Scientist: The target is AmpD, a 1,6-anhydro-N-acetylmuramyl-L-alanine amidase from Pseudomonadota that helps recycle cell wall fragments.

Target sequence: MWLDEGWIEEDWVHRLQSPNQDARPMGTVIDTLVVHCISLPERGRDTSLITDLFLNRLDCHAHPSFGELIGLHVSSHFLIDRDGSITQFVSCEKRAWHAGISSAMYRSNFNHFSIGIELLGDIYTPFEGAQYASLKRLALELQARYPLKYAMAHSEIAPTRKTDPGPFFDWKGLRKSNTYELQIDGL

Starting design, a 68-residue minibinder: MSFTILDLILDHHLNHAESEEEQVEAIQRAMAALGFSEEDRQRFRRLRSARGTHAMVRAVIDALRRRS

A model of the two together, with the target as the first chain:
Amino acid sequence: MWLDEGWIEEDWVHRLQSPNQDARPMGTVIDTLVVHCISLPERGRDTSLITDLFLNRLDCHAHPSFGELIGLHVSSHFLIDRDGSITQFVSCEKRAWHAGISSAMYRSNFNHFSIGIELLGDIYTPFEGAQYASLKRLALELQARYPLKYAMAHSEIAPTRKTDPGPFFDWKGLRKSNTYELQIDGL
Amino acid sequence: MSFTILDLILDHHLNHAESEEEQVEAIQRAMAALGFSEEDRQRFRRLRSARGTHAMVRAVIDALRRRS
Repeated sequence: MWLDEGWIEEDWVHRLQSPNQDARPMGTVIDTLVVHCISLPERGRDTSLITDLFLNRLDCHAHPSFGELIGLHVSSHFLIDRDGSITQFVSCEKRAWHAGISSAMYRSNFNHFSIGIELLGDIYTPFEGAQYASLKRLALELQARYPLKYAMAHSEIAPTRKTDPGPFFDWKGLRKSNTYELQIDGL
Repeated sequence: MSFTILDLILDHHLNHAESEEEQVEAIQRAMAALGFSEEDRQRFRRLRSARGTHAMVRAVIDALRRRS
């Protein structure tokens, strides 16, 4: 495995660089994974719509609900598809635009110091075993490169505003119950 | 408006707001983009003055979700 300037250069990670990124503050310590879920339309499973969104290529006429998305610029570092395929959109050395207004553990502005990981899915449906396997593989790779200390839900850093990844996301592979401390374990 | 679409609009407007003042202005821009009148937006500013930014944010999110 090789990470050059925050990109995973392995055949199990597809690279599709998003323009929706900027610099992290000088001296930032990257210590947090933030887990999200996303689908378009709601409960949709077409991965290409999410990749198009993050690349500013979404055809906003492709679905009646997409008109509101014209001109929006959002991203994450990674997307994990239902079959476990991983795409990286933003260098881990750079800020992706995934957290919004965020505050937890007496810290704020989680885009500054976190890595955003999206799972294709929704808050109403369990995630796939292949997604958990890929998430574990990805988290181990990132832990080897960065001083990761925490794994948190989007809903935990923005608790009144966000609900993802939702109650069907199983945290056992990334942390123990009742803690944000990252603990990647095989079982 | 679906839950997912509302969430993406909010993320877009809120991803670059660092200070409390920037957060308030980002929320005001999001409300304007979603069709809230200046009168409605001033109502939420008064709520911030009376009850603080956290209360305003919660109330704005509730109002946006009622429109969806």

Where does it sit?

Colleague: Its first helix lies across a site made mostly of loops, including the target's Leu72 and His73, the stretch from Arg95 to Ile101, and Arg161 and Lys162. All structures and binding effects here are predictions from scoring modelled interfaces, not measurements.

Scientist: Taking the starting design as the incumbent, what does Leu14Ile in the first helix do?

Colleague: It is expected to be a far weaker binder. Leu14 rests against the target's Gly100, Ile101 and Arg161, and its backbone hydrogen-bonds to that of Ile101. With isoleucine, the model cannot place the binder reliably. Both are hydrophobic, so shape probably matters here.

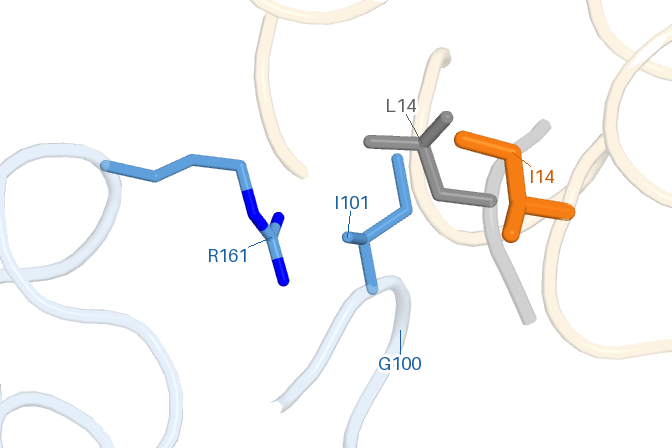
Leu14Ile beside the target's Gly100, Ile101 and Arg161, with the old side chain gray, the new one orange and target residues blue. Only one of the repeated predictions is pictured each time, with dashes for its possible hydrogen bonds; the description keeps to bonds found in a majority of the models.

Scientist: And Ser2Thr + His12Ala?

Colleague: That design is inferior by the score, and its placement is uncertain. Ser2, near the binder's start, only grazes the target's Glu42. His12, in the first helix, lies against the target's Leu72 and His73 and hydrogen-bonds to the His73 backbone. Alanine cannot supply that bond, making it the likelier cause, though the mutations are not separated.

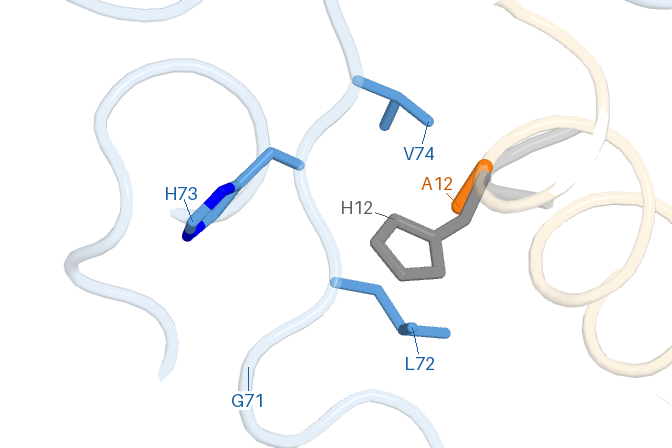
His12Ala with the target's Gly71, Leu72, His73 and Val74.

Scientist: What about Ala17Thr, in the loop after the first helix?

Colleague: By the model, it is much less likely to bind. Ala17 only brushes the target's Asn109, yet the variant has no dependable binding position. The contacts don't explain this; perhaps the turn lacks room for a branched side chain.

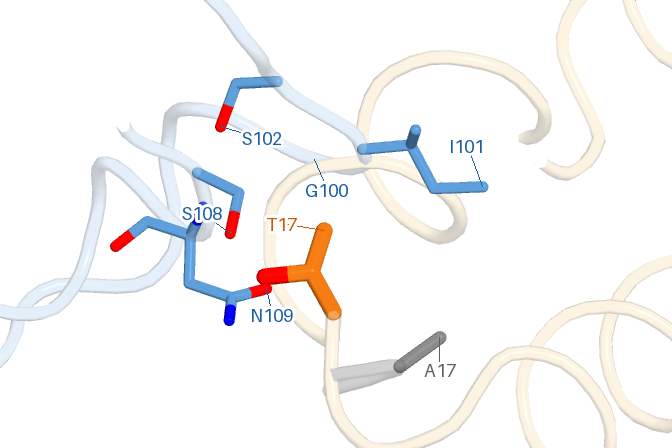
Ala17Thr overlaid on the incumbent's pose, near the target's Gly100, Ile101 and Asn109.

Scientist: How does His54Asn in the fourth helix fare?

Colleague: It is level with the incumbent by the score. His54 skims the target's Thr160, and asparagine makes no lasting contact, so that touch seems dispensable.

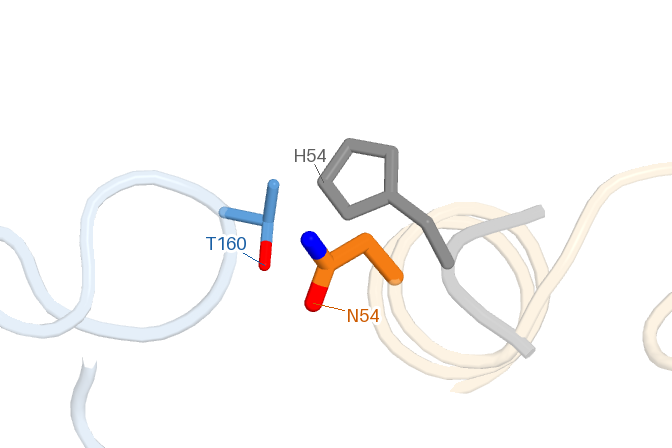
His54Asn near the target's Thr160.

Scientist: Glu39Ala + Leu47Val, both in the third helix?

Colleague: The model finds it about as likely to bind. Neither position engages the target consistently, before or after. The starting design remains the incumbent.

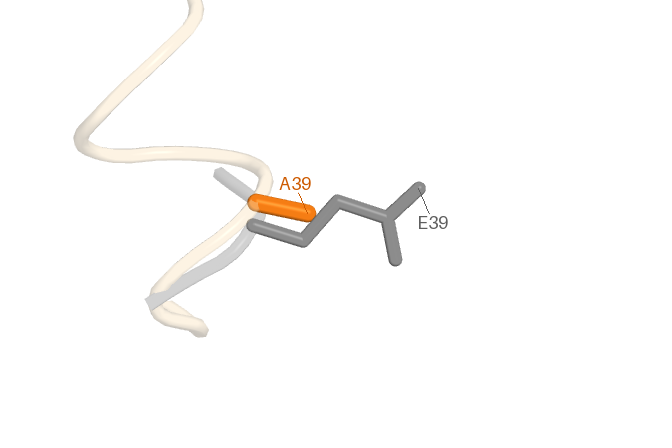
Glu39Ala, with no target residue close enough to be drawn.

Scientist: What happens with Ile9Glu + His16Gly?

Colleague: A much weaker binder is expected, with no trustworthy placement. Ile9, in the first helix, covers the target's Leu72. His16, just past that helix, hydrogen-bonds to the target's Arg95 and leans on Trp97. Glutamate would put a charge against a hydrophobic residue, while glycine removes a side chain and loosens the loop. Either could be responsible.

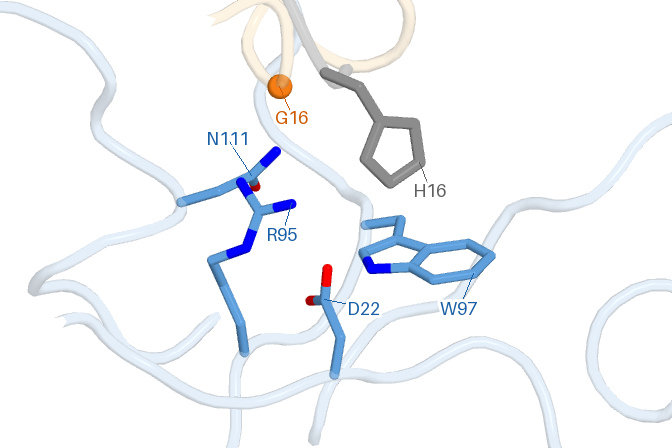
His16Gly overlaid on the incumbent's pose, with the target's Asp22, Arg95, Trp97 and Asn111.

Scientist: And Asp11Tyr + Leu14Gln in the first helix?

Colleague: It is far inferior by the score, and the model settles on no clear arrangement. Asp11 forms salt bridges with the target's Arg161 and Lys162, which a bulky, neutral tyrosine cannot replace. Glutamine also brings a long polar side chain to the spot by the target's Gly100 and Ile101. The blame cannot be divided.

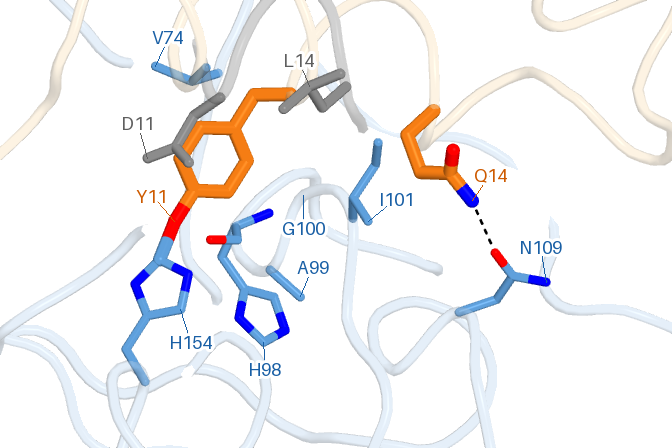
Asp11Tyr + Leu14Gln with target residues including His98, Ala99, Gly100 and Ile101.

Scientist: What does Leu14Thr give?

Colleague: This design is expected to be a far stronger binder and becomes the incumbent. Thr14 gives up leucine's contact with the target's Arg161, stays against Gly100 and Ile101, and hydrogen-bonds to the Ile101 backbone. Nearby, the binder's Asn15 gains a backbone bond to the target's Arg95 and loses its bond to His98, while the binder's Glu18 loses its bond to the target's His112.

Threonine branches just as isoleucine does, so branching alone cannot explain the isoleucine result. I infer that this spot prefers a compact side chain with a hydroxyl close to the backbone, which leucine, isoleucine and glutamine all lack.

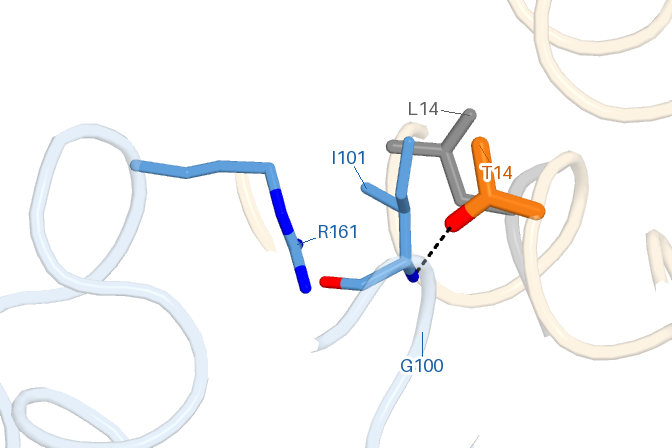
Leu14Thr beside the target's Gly100, Ile101 and Arg161.

Scientist: With Thr14 in place, how about His16Arg + Ile61Ala?

Colleague: It is less likely to bind, by the model. Arg16 keeps contact with the target's Trp97 but loses the hydrogen bond to Arg95, and brings like charges together. In the fourth helix, Ala61 no longer reaches the target's Arg161. Other contacts shift, including a new salt bridge from the binder's Glu18 to the target's Arg95, but apparently do not compensate.

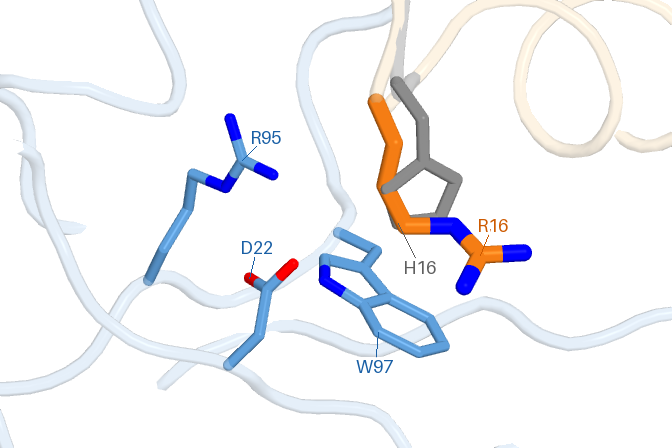
His16Arg with the target's Asp22, Arg95 and Trp97.

Scientist: Asp7Gln + Val57Leu, in the first and fourth helices?

Colleague: The pair is superior by the score, and both carry forward. Gln7 trades aspartate's salt bridge with the target's Lys162 for a hydrogen bond to the Arg161 backbone, while still lying along Lys162. Leu57 reaches the target's Ile101, which the shorter valine does not, adding hydrophobic contact. The binder's Ser2 loses its contact with the target's Glu42. Either mutation, or both, may account for the gain.

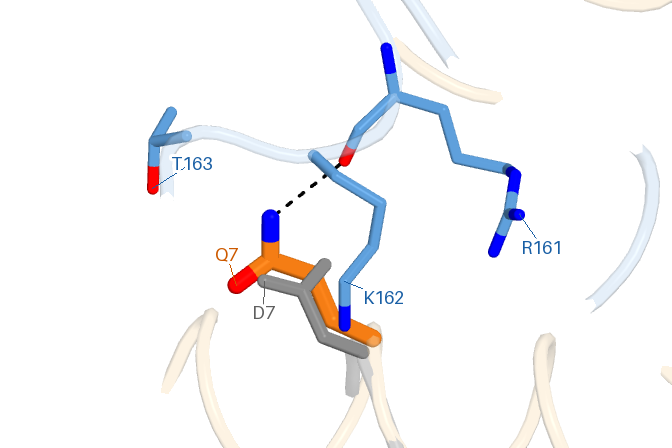
Asp7Gln with the target's Arg161, Lys162 and Thr163.

Scientist: What about Thr4Tyr + Gln7Lys, early in the first helix?

Colleague: It is expected to bind about as well as the incumbent, which stays. Thr4 hardly meets the target's Glu42, whereas tyrosine lies against it and hydrogen-bonds to the Ser39 backbone. Lys7 loses glutamine's bond and only skims the target's Arg161, Lys162 and Thr163, perhaps repelled by the positive charge there. A gain and a loss may cancel.

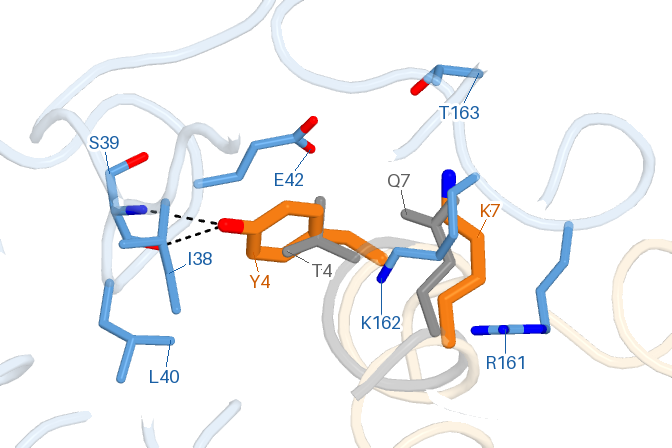
Thr4Tyr + Gln7Lys with target residues including Ser39, Glu42, Arg161 and Lys162.

Scientist: And Val60Ile in the fourth helix?

Colleague: The score is essentially unchanged, so it is not kept. Neither side chain holds a contact with the target. Some shifts appear elsewhere, such as the binder's Phe3 meeting the target's Thr163, without net benefit.

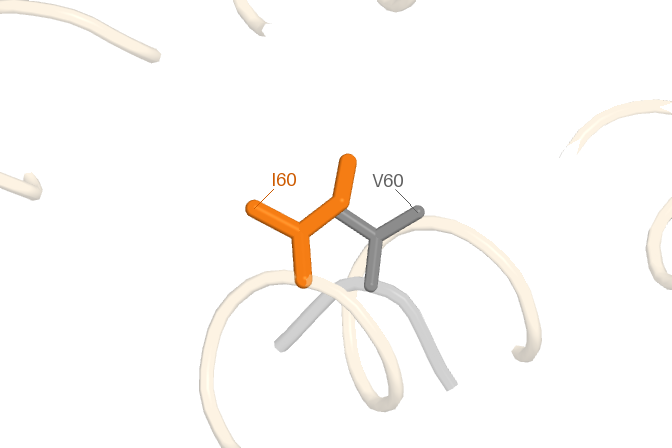
Val60Ile, with no target residue near enough to be shown.

Scientist: How does Ile9Trp do?

Colleague: The model expects a weaker binder. Tryptophan touches the target's Leu72 just as isoleucine does, so its bulk finds no new partner. The binder's Asn15 loses its backbone bond to the target's Asn111, and Glu18 trades close packing with the target's His112 for a hydrogen bond. The large ring may nudge the helix, though the contacts leave the cause unclear.

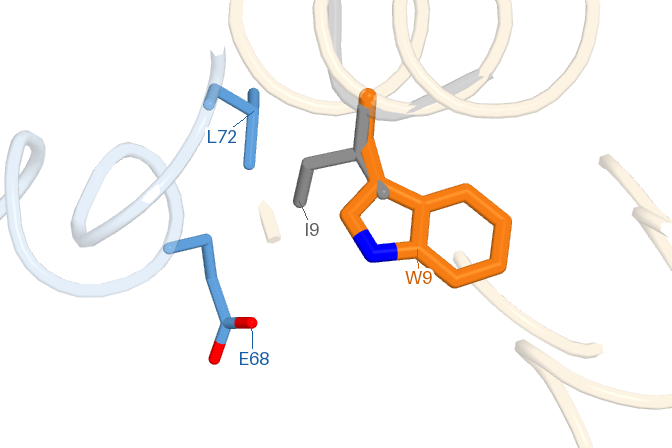
Ile9Trp with the target's Glu68 and Leu72.

Scientist: Gln23Lys, in the second helix?

Colleague: It is about equally likely to bind, by the model, and the incumbent stands. Both side chains rest on the target's Ile101, presumably through their hydrocarbon stems, so the tip seems to matter little.

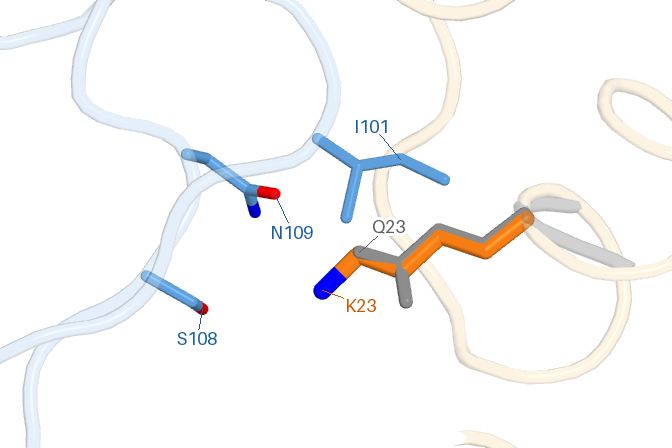
Gln23Lys with the target's Ile101, Ser108 and Asn109.

Scientist: What comes of Asn15Ile + Glu18Gln, at the end of the first helix and in the following loop?

Colleague: By the score it is greatly inferior. Asn15 hydrogen-bonds to the backbone of the target's Trp97, Ala99 and Gly100, and to Asn111. Isoleucine has no polar side-chain atoms and keeps only the Trp97 contact and the backbone bond to Arg95. Glu18 has a backbone bond to the target's Asn109 and rests on His112, while Gln18 just grazes them. Losing the asparagine network is the likelier cause, but it is not isolated.

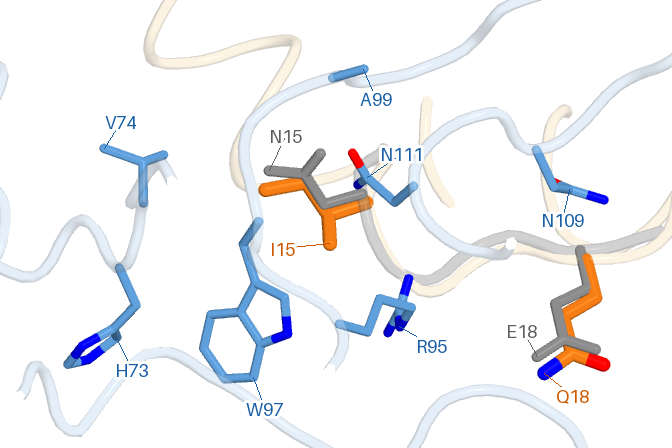
Asn15Ile + Glu18Gln with target residues including Arg95, Trp97, Ala99, Asn109 and Asn111.

Scientist: And Leu8Lys + Glu18Ala?

Colleague: That design is far less likely to bind, by the model, which cannot position it with confidence. Leu8, in the first helix, sits against the target's Leu69, where lysine would probably bury a charge. Alanine at 18 also removes most of the side chain that meets the target's His112. Both may contribute.

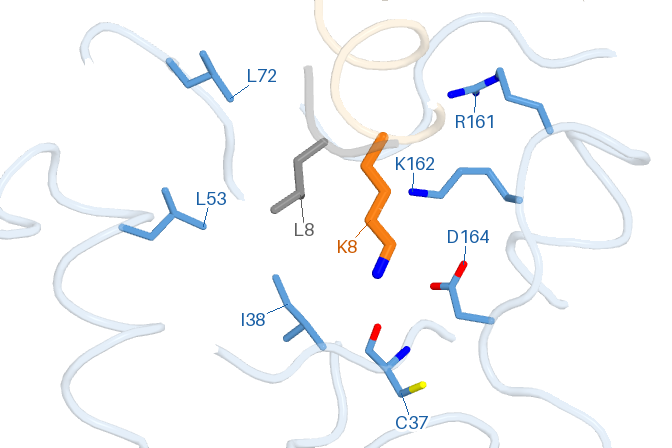
Leu8Lys overlaid on the incumbent's pose, with target residues including Ile38, Leu53 and Leu72.

Scientist: What about Thr53Ile + Ile61Thr in the fourth helix?

Colleague: It is expected to be a stronger binder and takes over as the incumbent. The binder's Ile53 lightly touches the target's Ile101, where threonine has no persistent contact. Thr61 preserves the contact with the target's Arg161 that alanine loses. Elsewhere, the binder's Thr4 gains a hydrogen bond to the target's Glu42, Ile5 meets Ser65, and Asp11 meets Gly100. The binder may be seated a little differently, but neither mutation can be credited alone.

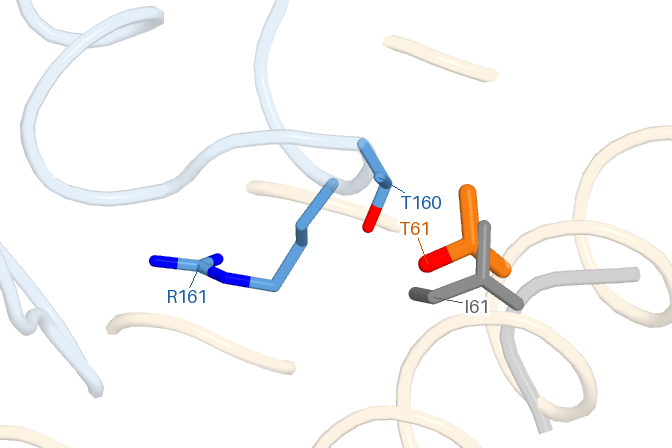
Ile61Thr with the target's Thr160 and Arg161.

Scientist: Which design is best overall?

Colleague: That one, carrying Asp7Gln + Leu14Thr + Thr53Ile + Val57Leu + Ile61Thr. It is expected to be a far stronger binder than the start, and its interface is predicted with confidence.

Final design: MSFTILQLILDHHTNHAESEEEQVEAIQRAMAALGFSEEDRQRFRRLRSARGIHAMLRAVTDALRRRS

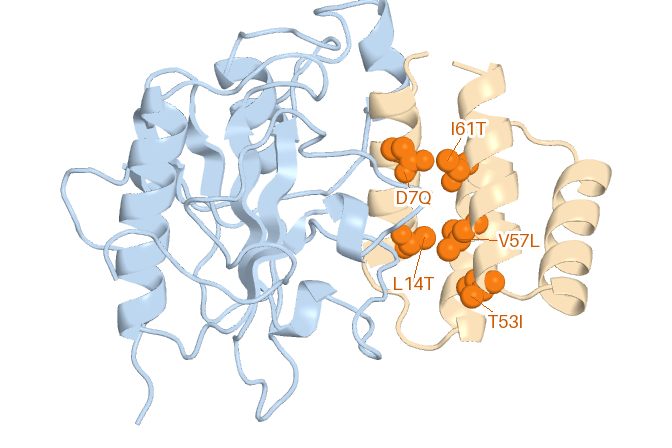
The whole final complex, with the target pale blue, the binder pale orange and side chains that differ from the start as orange spheres.

Scientist: So what does this target want from a binder?

Colleague: The predictions favor a first helix that is hydrophobic early on and polar toward its end. The binder's Ile5, Leu8 and Ile9 cover the target's Leu69 and Leu72. Asp11 supplies negative charge to the target's Arg161 and Lys162, with Gln7 hydrogen-bonding alongside. The binder's His12, Asn15 and His16 offer hydrogen bonds to the target's His73 and its Arg95 to Gly100 stretch, and Glu18 meets the target's Asn109 and His112.

The clearest preference is a small hydroxyl-bearing threonine at binder position 14, by the target's Ile101 backbone. The favored designs also bring Leu57 against that isoleucine and keep a side chain at 61 that reaches the target's Arg161.

The predictions argue against isoleucine at 14, threonine at 17 and tryptophan at 9. Less certainly, since these come from paired mutations, they discourage charges at 8 and 9 and removing the polar groups at 11, 12, 15 and 16. The substitutions tried at 23, 39, 47, 54 and 60 make little predicted difference.